# Nanobody substitutions against a DUF4174 domain-containing protein

Target, a DUF4174 domain-containing protein from Alphaproteobacteria: MFDQYHWKYRLLIYYYDHSDKNNKDLIKSEKFISKNKDAVDERKIIFLPINNIDSAWVLADIFNKNGFGFYLIGLDGQIKKFSKKISLLDNLFSIIDNMPMRQSEIKNYVPTQ

Starting nanobody, numbered sequentially: QVQLQESGGGVVGPGGSLRLACAFSGRTSSINAFAWFRQTPGEERDFVAAIRGSDGRTSYGDFVEGRFTITRDNAKNTVNLQMNFLKPEDTADYYCAAVPKSNTVYPEFYWGQGTQVTVSS

Structure prediction before any mutation:
Amino acid sequence: MFDQYHWKYRLLIYYYDHSDKNNKDLIKSEKFISKNKDAVDERKIIFLPINNIDSAWVLADIFNKNGFGFYLIGLDGQIKKFSKKISLLDNLFSIIDNMPMRQSEIKNYVPTQ
Amino acid sequence: QVQLQESGGGVVGPGGSLRLACAFSGRTSSINAFAWFRQTPGEERDFVAAIRGSDGRTSYGDFVEGRFTITRDNAKNTVNLQMNFLKPEDTADYYCAAVPKSNTVYPEFYWGQGTQVTVSS
Repeated sequence: MFDQYHWKYRLLIYYYDHSDKNNKDLIKSEKFISKNKDAVDERKIIFLPINNIDSAWVLADIFNKNGFGFYLIGLDGQIKKFSKKISLLDNLFSIIDNMPMRQSEIKNYVPTQ
Repeated sequence: QVQLQESGGGVVGPGGSLRLACAFSGRTSSINAFAWFRQTPGEERDFVAAIRGSDGRTSYGDFVEGRFTITRDNAKNTVNLQMNFLKPEDTADYYCAAVPKSNTVYPEFYWGQGTQVTVSS
């Protein structure tokens, strides 16, 4: 069902209350994605705004545990970062660029032991 | 762990109704939601409806257009799908699913065996 993104994309999920008619963070998030399209595409990021009533995505248990907010999901489907605050976006690309799989994408990452 | 058995499929004319039932057993404390999906040959499974265990909230696929209703009966351990105003496009295998609690957005669902719904002229 949700497998189309698995191992292909990183997800930035914004989980928000459907009843919030003037959701400024949703609007700002959409503008951030559009403004930074090349950086988003380079890092294989899909932005998914999800409200609490409209989608099979609400079946994912991660929303019951953390509530409304921003979820950065790695290629493997696990939460890499959660924040209630949109300020996560200020560091989005640096957070992703420090991940081992991202470094392997850029430079053929070799772990030190 | 969780076992699911569908029933209630069959053949019905356009505009008709069917009620599907999914009997579930096993450890439901590890389950986040129950859902119905449908599949036609050669296609991926389409989301039909879901009911969340924690609060009973429901969600429906866009093609449902208000025609189907998902409910859960805790006394009978069933999840039911009332399907009204059926169209030929609703012809498919219908699967019950249990969605486990998980820290991933790609949980491994528990699936029933499916029940065929055929809407024919």

All structures, and each change's effect on binding, are computed rather than measured.

## 1. S54Q/Y106Q

The starting nanobody is the first template. Its S54 (CDR2) grazes target N64, while Y106 (CDR3) rests against target F2, D3, Y5, H6, D76 and G77 and hydrogen-bonds to the H6 backbone. The mutant's engagement with the target likely fades. No reliable pose emerges; losing the well-packed ring is a plausible cause, though S54Q may contribute.

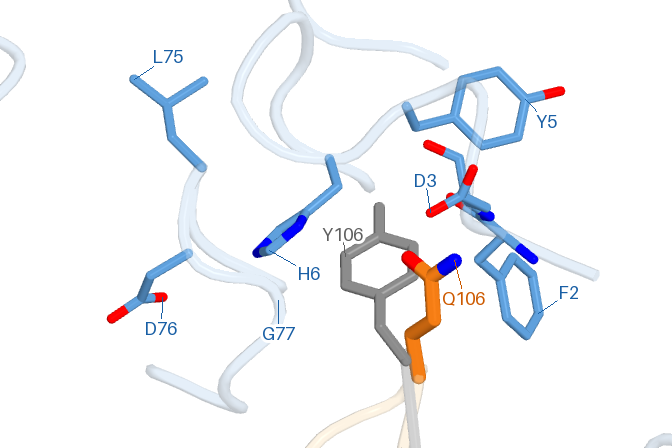
Y106Q, with the old side chain gray, the new one orange and target residues, including F2, Y5 and H6, blue. Each close-up shows one of several predicted models, with close polar atoms joined by dashes; the text counts only contacts that most of the models share.

## 2. T104Y/Y106N

Binder T104 hydrogen-bonds to the target G77 backbone, and Y106 occupies the site around target F2, Y5 and H6. Together, the substitutions decrease predicted affinity. The mutant cannot be placed with confidence, and either lost interaction could be responsible.

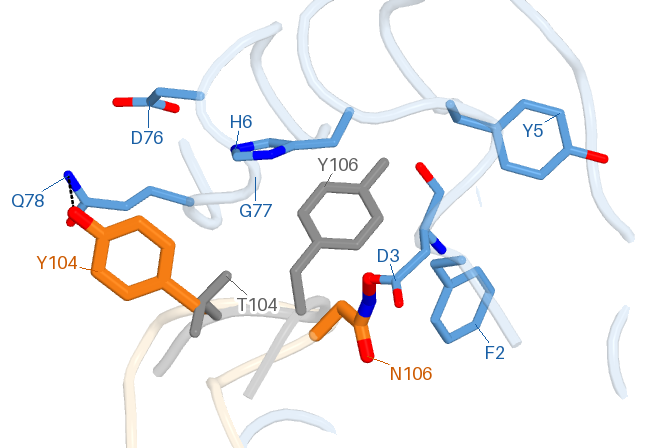
T104Y/Y106N beside target F2, H6, G77 and Q78.

## 3. A50L/Y106F

Binder A50 (CDR2) touches target L59, and Y106 lies against target F2, Y5 and H6. This mutant is expected to fall far short of the template in binding. Its pose is uncertain. Leucine may crowd target L59, or the tyrosine hydroxyl may matter.

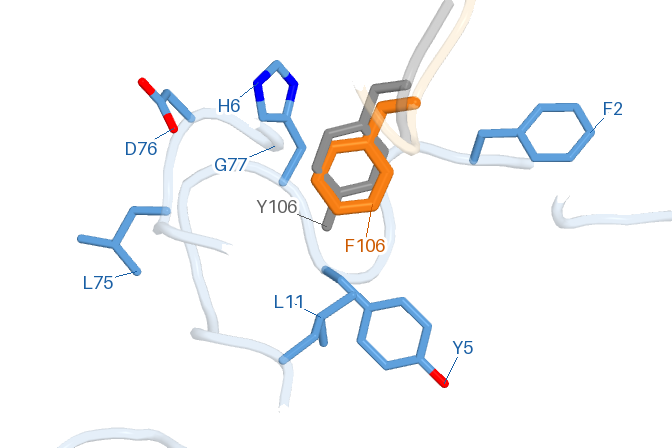
Y106F among target F2, Y5, H6 and L11.

## 4. T104S/F109Y

In the binder's CDR3, T104 bonds to the target G77 backbone and F109 contacts target M1. Engagement likely intensifies, and this mutant becomes the template. S104 only brushes target I62 and D76 to Q78, and Y109 skims target L59. Binder F47 and S59 gain packing against target L59 and V58, respectively, so the benefit may be indirect. Neither substitution can be credited alone.

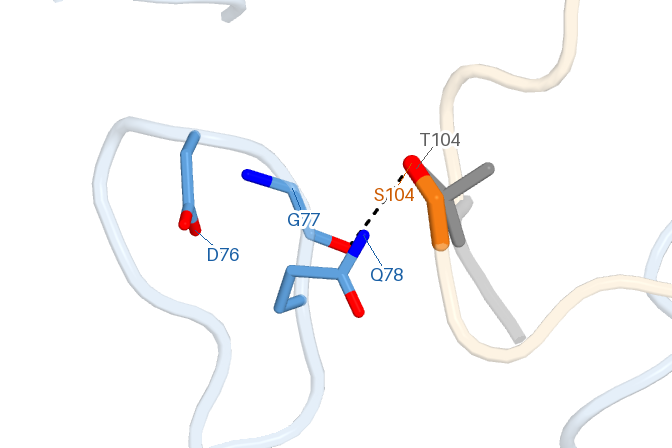
T104S next to target D76, G77 and Q78.

## 5. S104D

Binder S104 lies loosely against target I62 and D76 to Q78. Aspartate here decreases predicted affinity. It makes little contact itself, while binder Y106 loses its bond to target H6 and its packing with D76. A carboxylate near the acidic D76 may unsettle the loop.

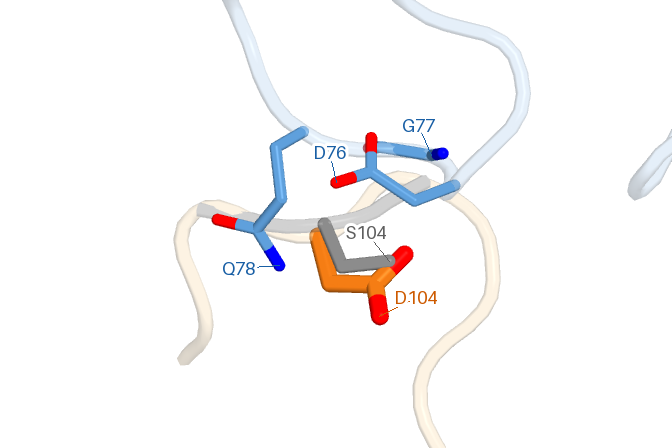
S104D alongside target D76, G77 and Q78.

## 6. R52F/G53T

In CDR2, binder R52 contacts target W57 and hydrogen-bonds to N64; G53 has no consistent partner. The mutant is expected to surpass the template in binding, and both substitutions carry forward. F52 lies against target V58 and L59, and binder framework residue F37 gains contact with target M1, A56 and L59. An aromatic ring plausibly suits this hydrophobic patch, although T53, still without a partner, could help by shaping the loop.

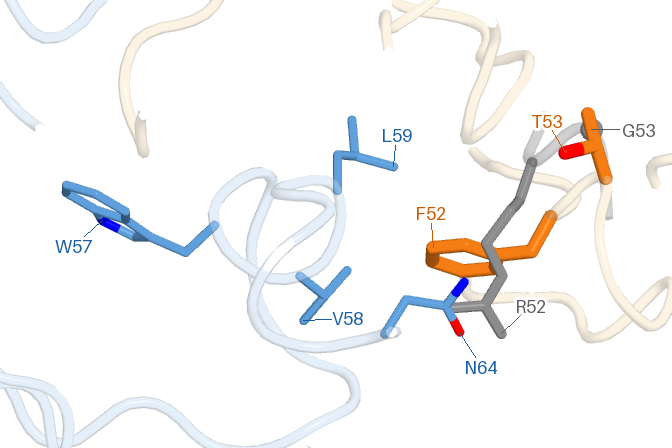
R52F/G53T near target W57, V58, L59 and N64.

## 7. N32F/Y106I

Binder N32 (CDR1) touches target D61 and hydrogen-bonds to N64 and the L59 backbone. Binder Y106 now contacts target F2, Y5, H6, L11, W57 and G77. Engagement likely fades sharply. F32 packs along target L59 to D61 and N64 without either hydrogen bond, and I106 misses target Y5, L11 and W57. Both losses may count.

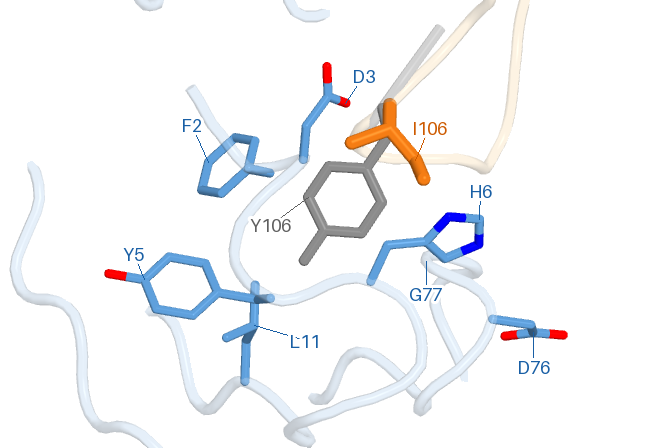
Y106I amid target F2, Y5, H6 and L11.

## 8. A50T/Y106W

Binder A50 grazes target L59, and Y106 reaches target L11 and W57. The pair greatly decreases modelled affinity. T50 presses against target L59, while W106 keeps most of tyrosine's partners but loses W57. One or both sites may poorly accommodate a larger residue.

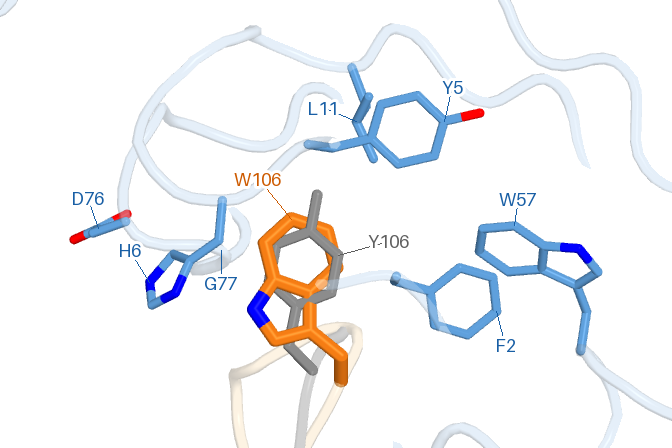
Y106W with target F2, Y5, H6, L11 and W57.

## 9. N32Y

Binder N32 bonds to target N64 and the L59 backbone. Given tyrosine here, binding is expected to fall far below the template's. Y32 hydrogen-bonds to the target backbone at L59, A60 and D61, but the N64 bond disappears, as does the packing of binder K101 against D61. The ring may disturb its neighbours more than its new contacts can repay.

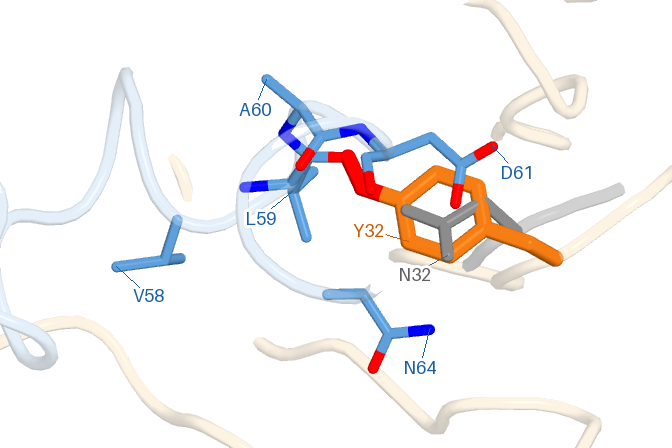
N32Y beside target L59, A60, D61 and N64.

## 10. N103G

Binder N103 (CDR3) hydrogen-bonds to target K65 and, backbone to backbone, to I79. Engagement likely intensifies, making this mutant the template. The G103 backbone bonds to target D61, and binder F52, V105 and P107 pick up target N64, F63 and A60, respectively. Glycine's conformational freedom may let the loop settle more closely.

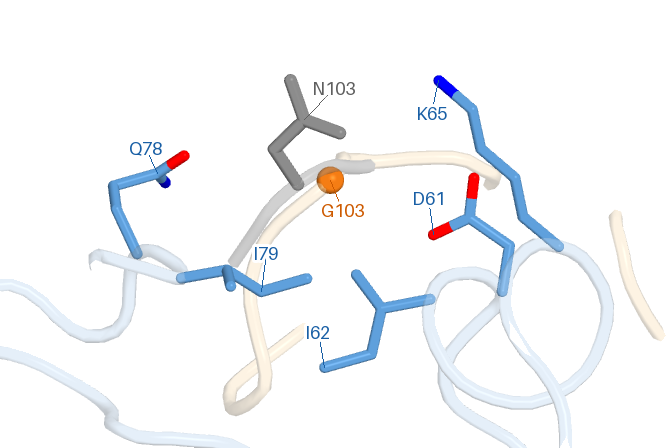
N103G near target D61, K65 and I79.

## 11. G103P

Binder G103 bonds through its backbone to target D61. Proline decreases predicted affinity. It only skims target I62 and G77 to I79, and binder positions 102 and 103 both lose their D61 bonds. Proline's missing amide hydrogen and constrained backbone probably explain this.

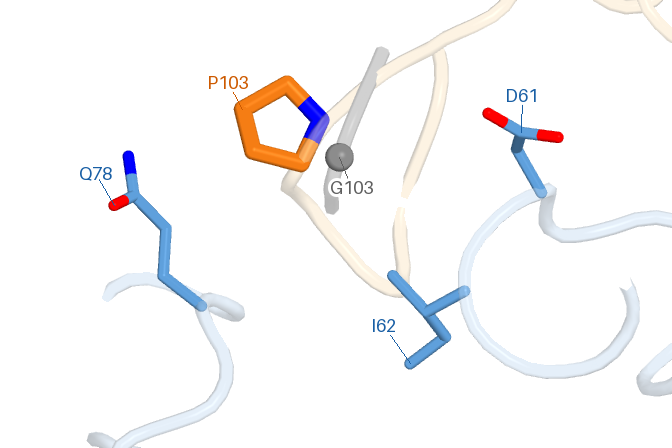
G103P with target D61, I62 and Q78.

## 12. K101N/G103D

Binder K101 leans on target D61, to which G103 is hydrogen-bonded. The mutant is expected to fall short of the template in binding. N101 still touches D61, while D103 trades the backbone bond for a salt bridge with target K65. That bridge may not make up for losing glycine's flexibility or the positive charge near D61.

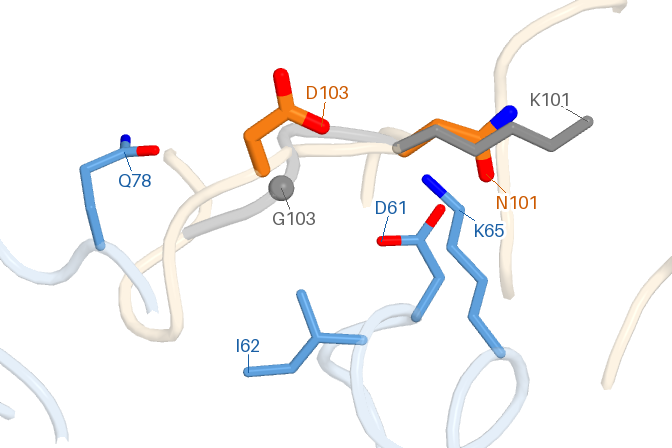
K101N/G103D beside target D61, I62 and K65.

## 13. V105F

Binder V105 nestles among target W57, I62, F63 and I73 and shares a backbone hydrogen bond with G77. Engagement likely fades steeply. F105 keeps that bond and reaches target L11, I13 and I50, but leaves I73, and binder F52, R57 and K101 lose contacts. The ring may be too large to let the rest of the interface seat properly.

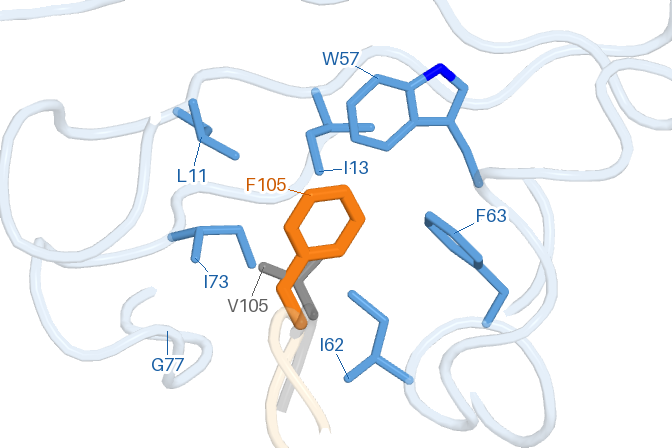
V105F among target L11, I13, W57, I62, F63 and I73.

## 14. A33M/K101H

Binder A33 (CDR1) lightly touches target L59, and K101 rests on target D61. These substitutions greatly decrease predicted affinity. With no dependable pose, crowding by methionine and loss of lysine's charge remain only possibilities.

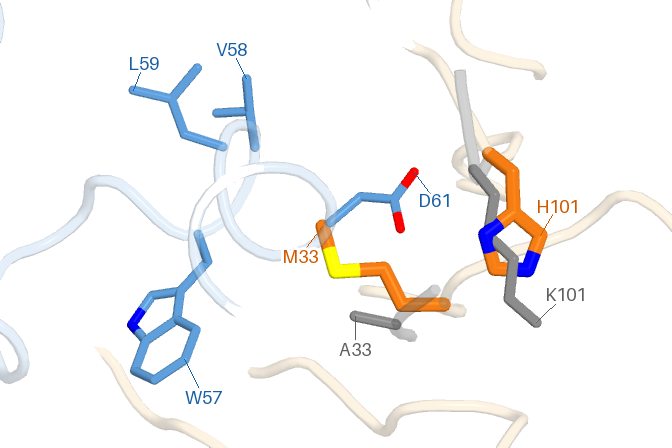
A33M/K101H near target L59 and D61.

## 15. Y106F

Binder Y106 contacts target F2, Y5, H6, L11, W57 and G77. With phenylalanine, the mutant is expected to bind far more weakly than the template. F106 keeps the same partners, so the contacts do not explain the result. The hydroxyl appears to matter, and its removal may also have hurt mutant 3.

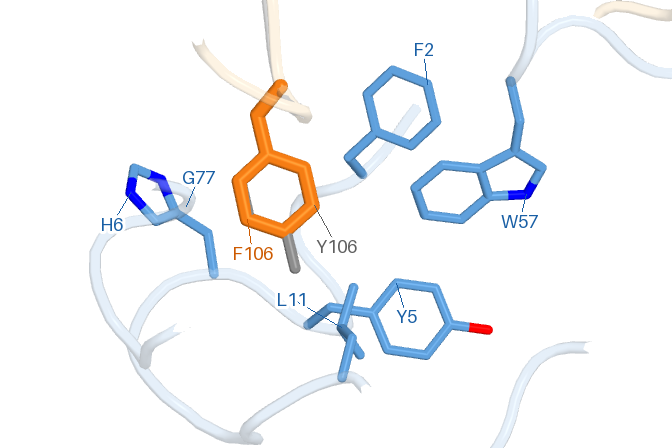
Y106F surrounded by target F2, Y5, H6, L11, W57 and G77.

## 16. V99G/S102I

In CDR3, binder V99 touches target L59 and the S102 backbone bonds to target D61. Engagement likely weakens greatly. Neither new residue holds a contact, and the nanobody shifts: F37 and F47 meet target S55, while N32 lets go of target D61 and N64. Either substitution could have removed support for the original pose.

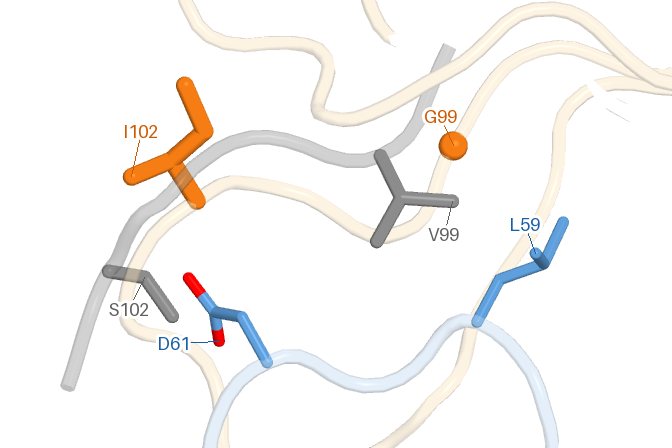
V99G/S102I with target L59 and D61.

## 17. S59I

Binder S59 (CDR2) makes only glancing contact with target N52, I53 and D54. Isoleucine increases predicted affinity and joins the template. I59 packs against target I53 and binder F47 gains target D54, although binder R57 loses a bond to target N64. Pairing two hydrophobic side chains probably supplies the benefit.

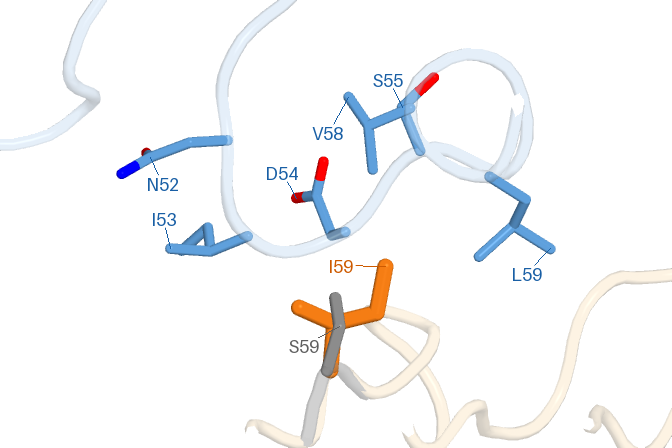
S59I next to target N52, I53 and D54.

## 18. S104Y

Binder S104 now hydrogen-bonds to the target G77 backbone. Given tyrosine, the mutant is expected to trail the template in binding. Y104 bonds instead to target H6 and merely rests against G77, while binder V105 loses target F63. The larger residue may pull its neighbour out of position.

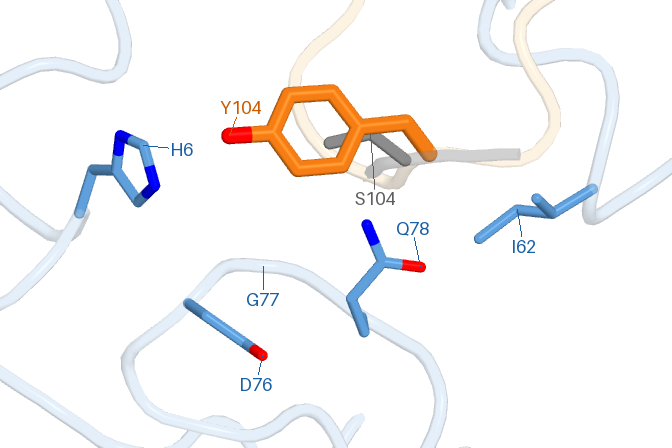
S104Y near target H6, D76 and G77.

## 19. N32K

Binder N32 contacts target D61 and bonds to N64 and the L59 backbone. Engagement likely fades sharply, and no trustworthy pose is found. Despite the nearby acid, the long lysine probably cannot reproduce the hydrogen bonds of a compact amide.

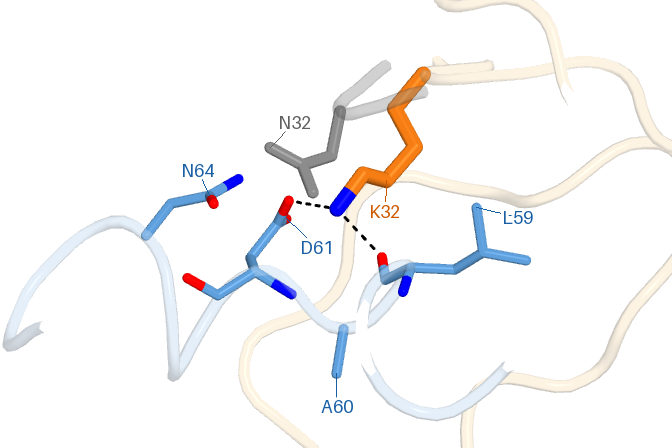
N32K beside target L59, D61 and N64.

## What this target wants

The best design is mutant 17, which carries R52F/G53T/S59I/N103G/T104S/F109Y. It has a confidently modelled interface and is predicted to bind far better than the starting nanobody.

Final sequence: QVQLQESGGGVVGPGGSLRLACAFSGRTSSINAFAWFRQTPGEERDFVAAIFTSDGRTIYGDFVEGRFTITRDNAKNTVNLQMNFLKPEDTADYYCAAVPKSGSVYPEYYWGQGTQVTVSS

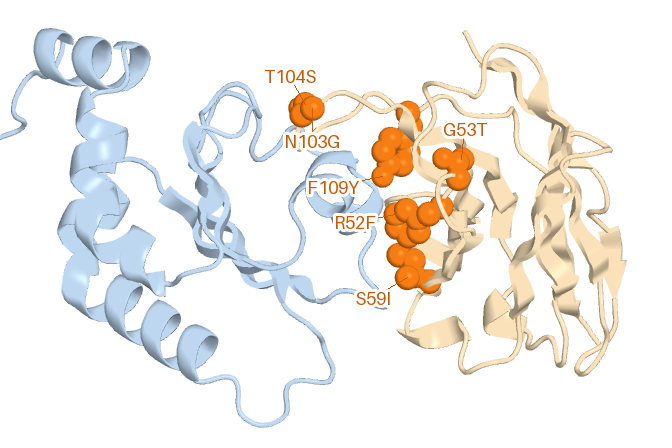
The final complex, with the target pale blue, the binder pale orange and side chains that differ from the start as orange spheres.

The predictions favor a CDR3 anchored by V105, among target W57, I62, F63 and I73, and by Y106, hydroxyl included, against target F2, Y5, H6 and L11. Just before these anchors they favor small residues: glycine at 103, allowing backbone bonds to target D61, and serine at 104 beside target G77.

Along target I53 to L59, they favor hydrophobic cover from binder F37, F47, F52, I59 and V99, with asparagine at 32 bonding to target N64 and the L59 backbone. Keeping binder A33, A50, V99 and K101 looks prudent, though the evidence for these, as for F52, comes from paired substitutions.

The predictions disfavor replacing Y106, long or aromatic residues at 32, proline at 103, aspartate or tyrosine at 104, and phenylalanine at 105. Extra bulk tends to pay beside the target's hydrophobic stretch at binder positions 52 and 59, and to cost where a compact residue already fits.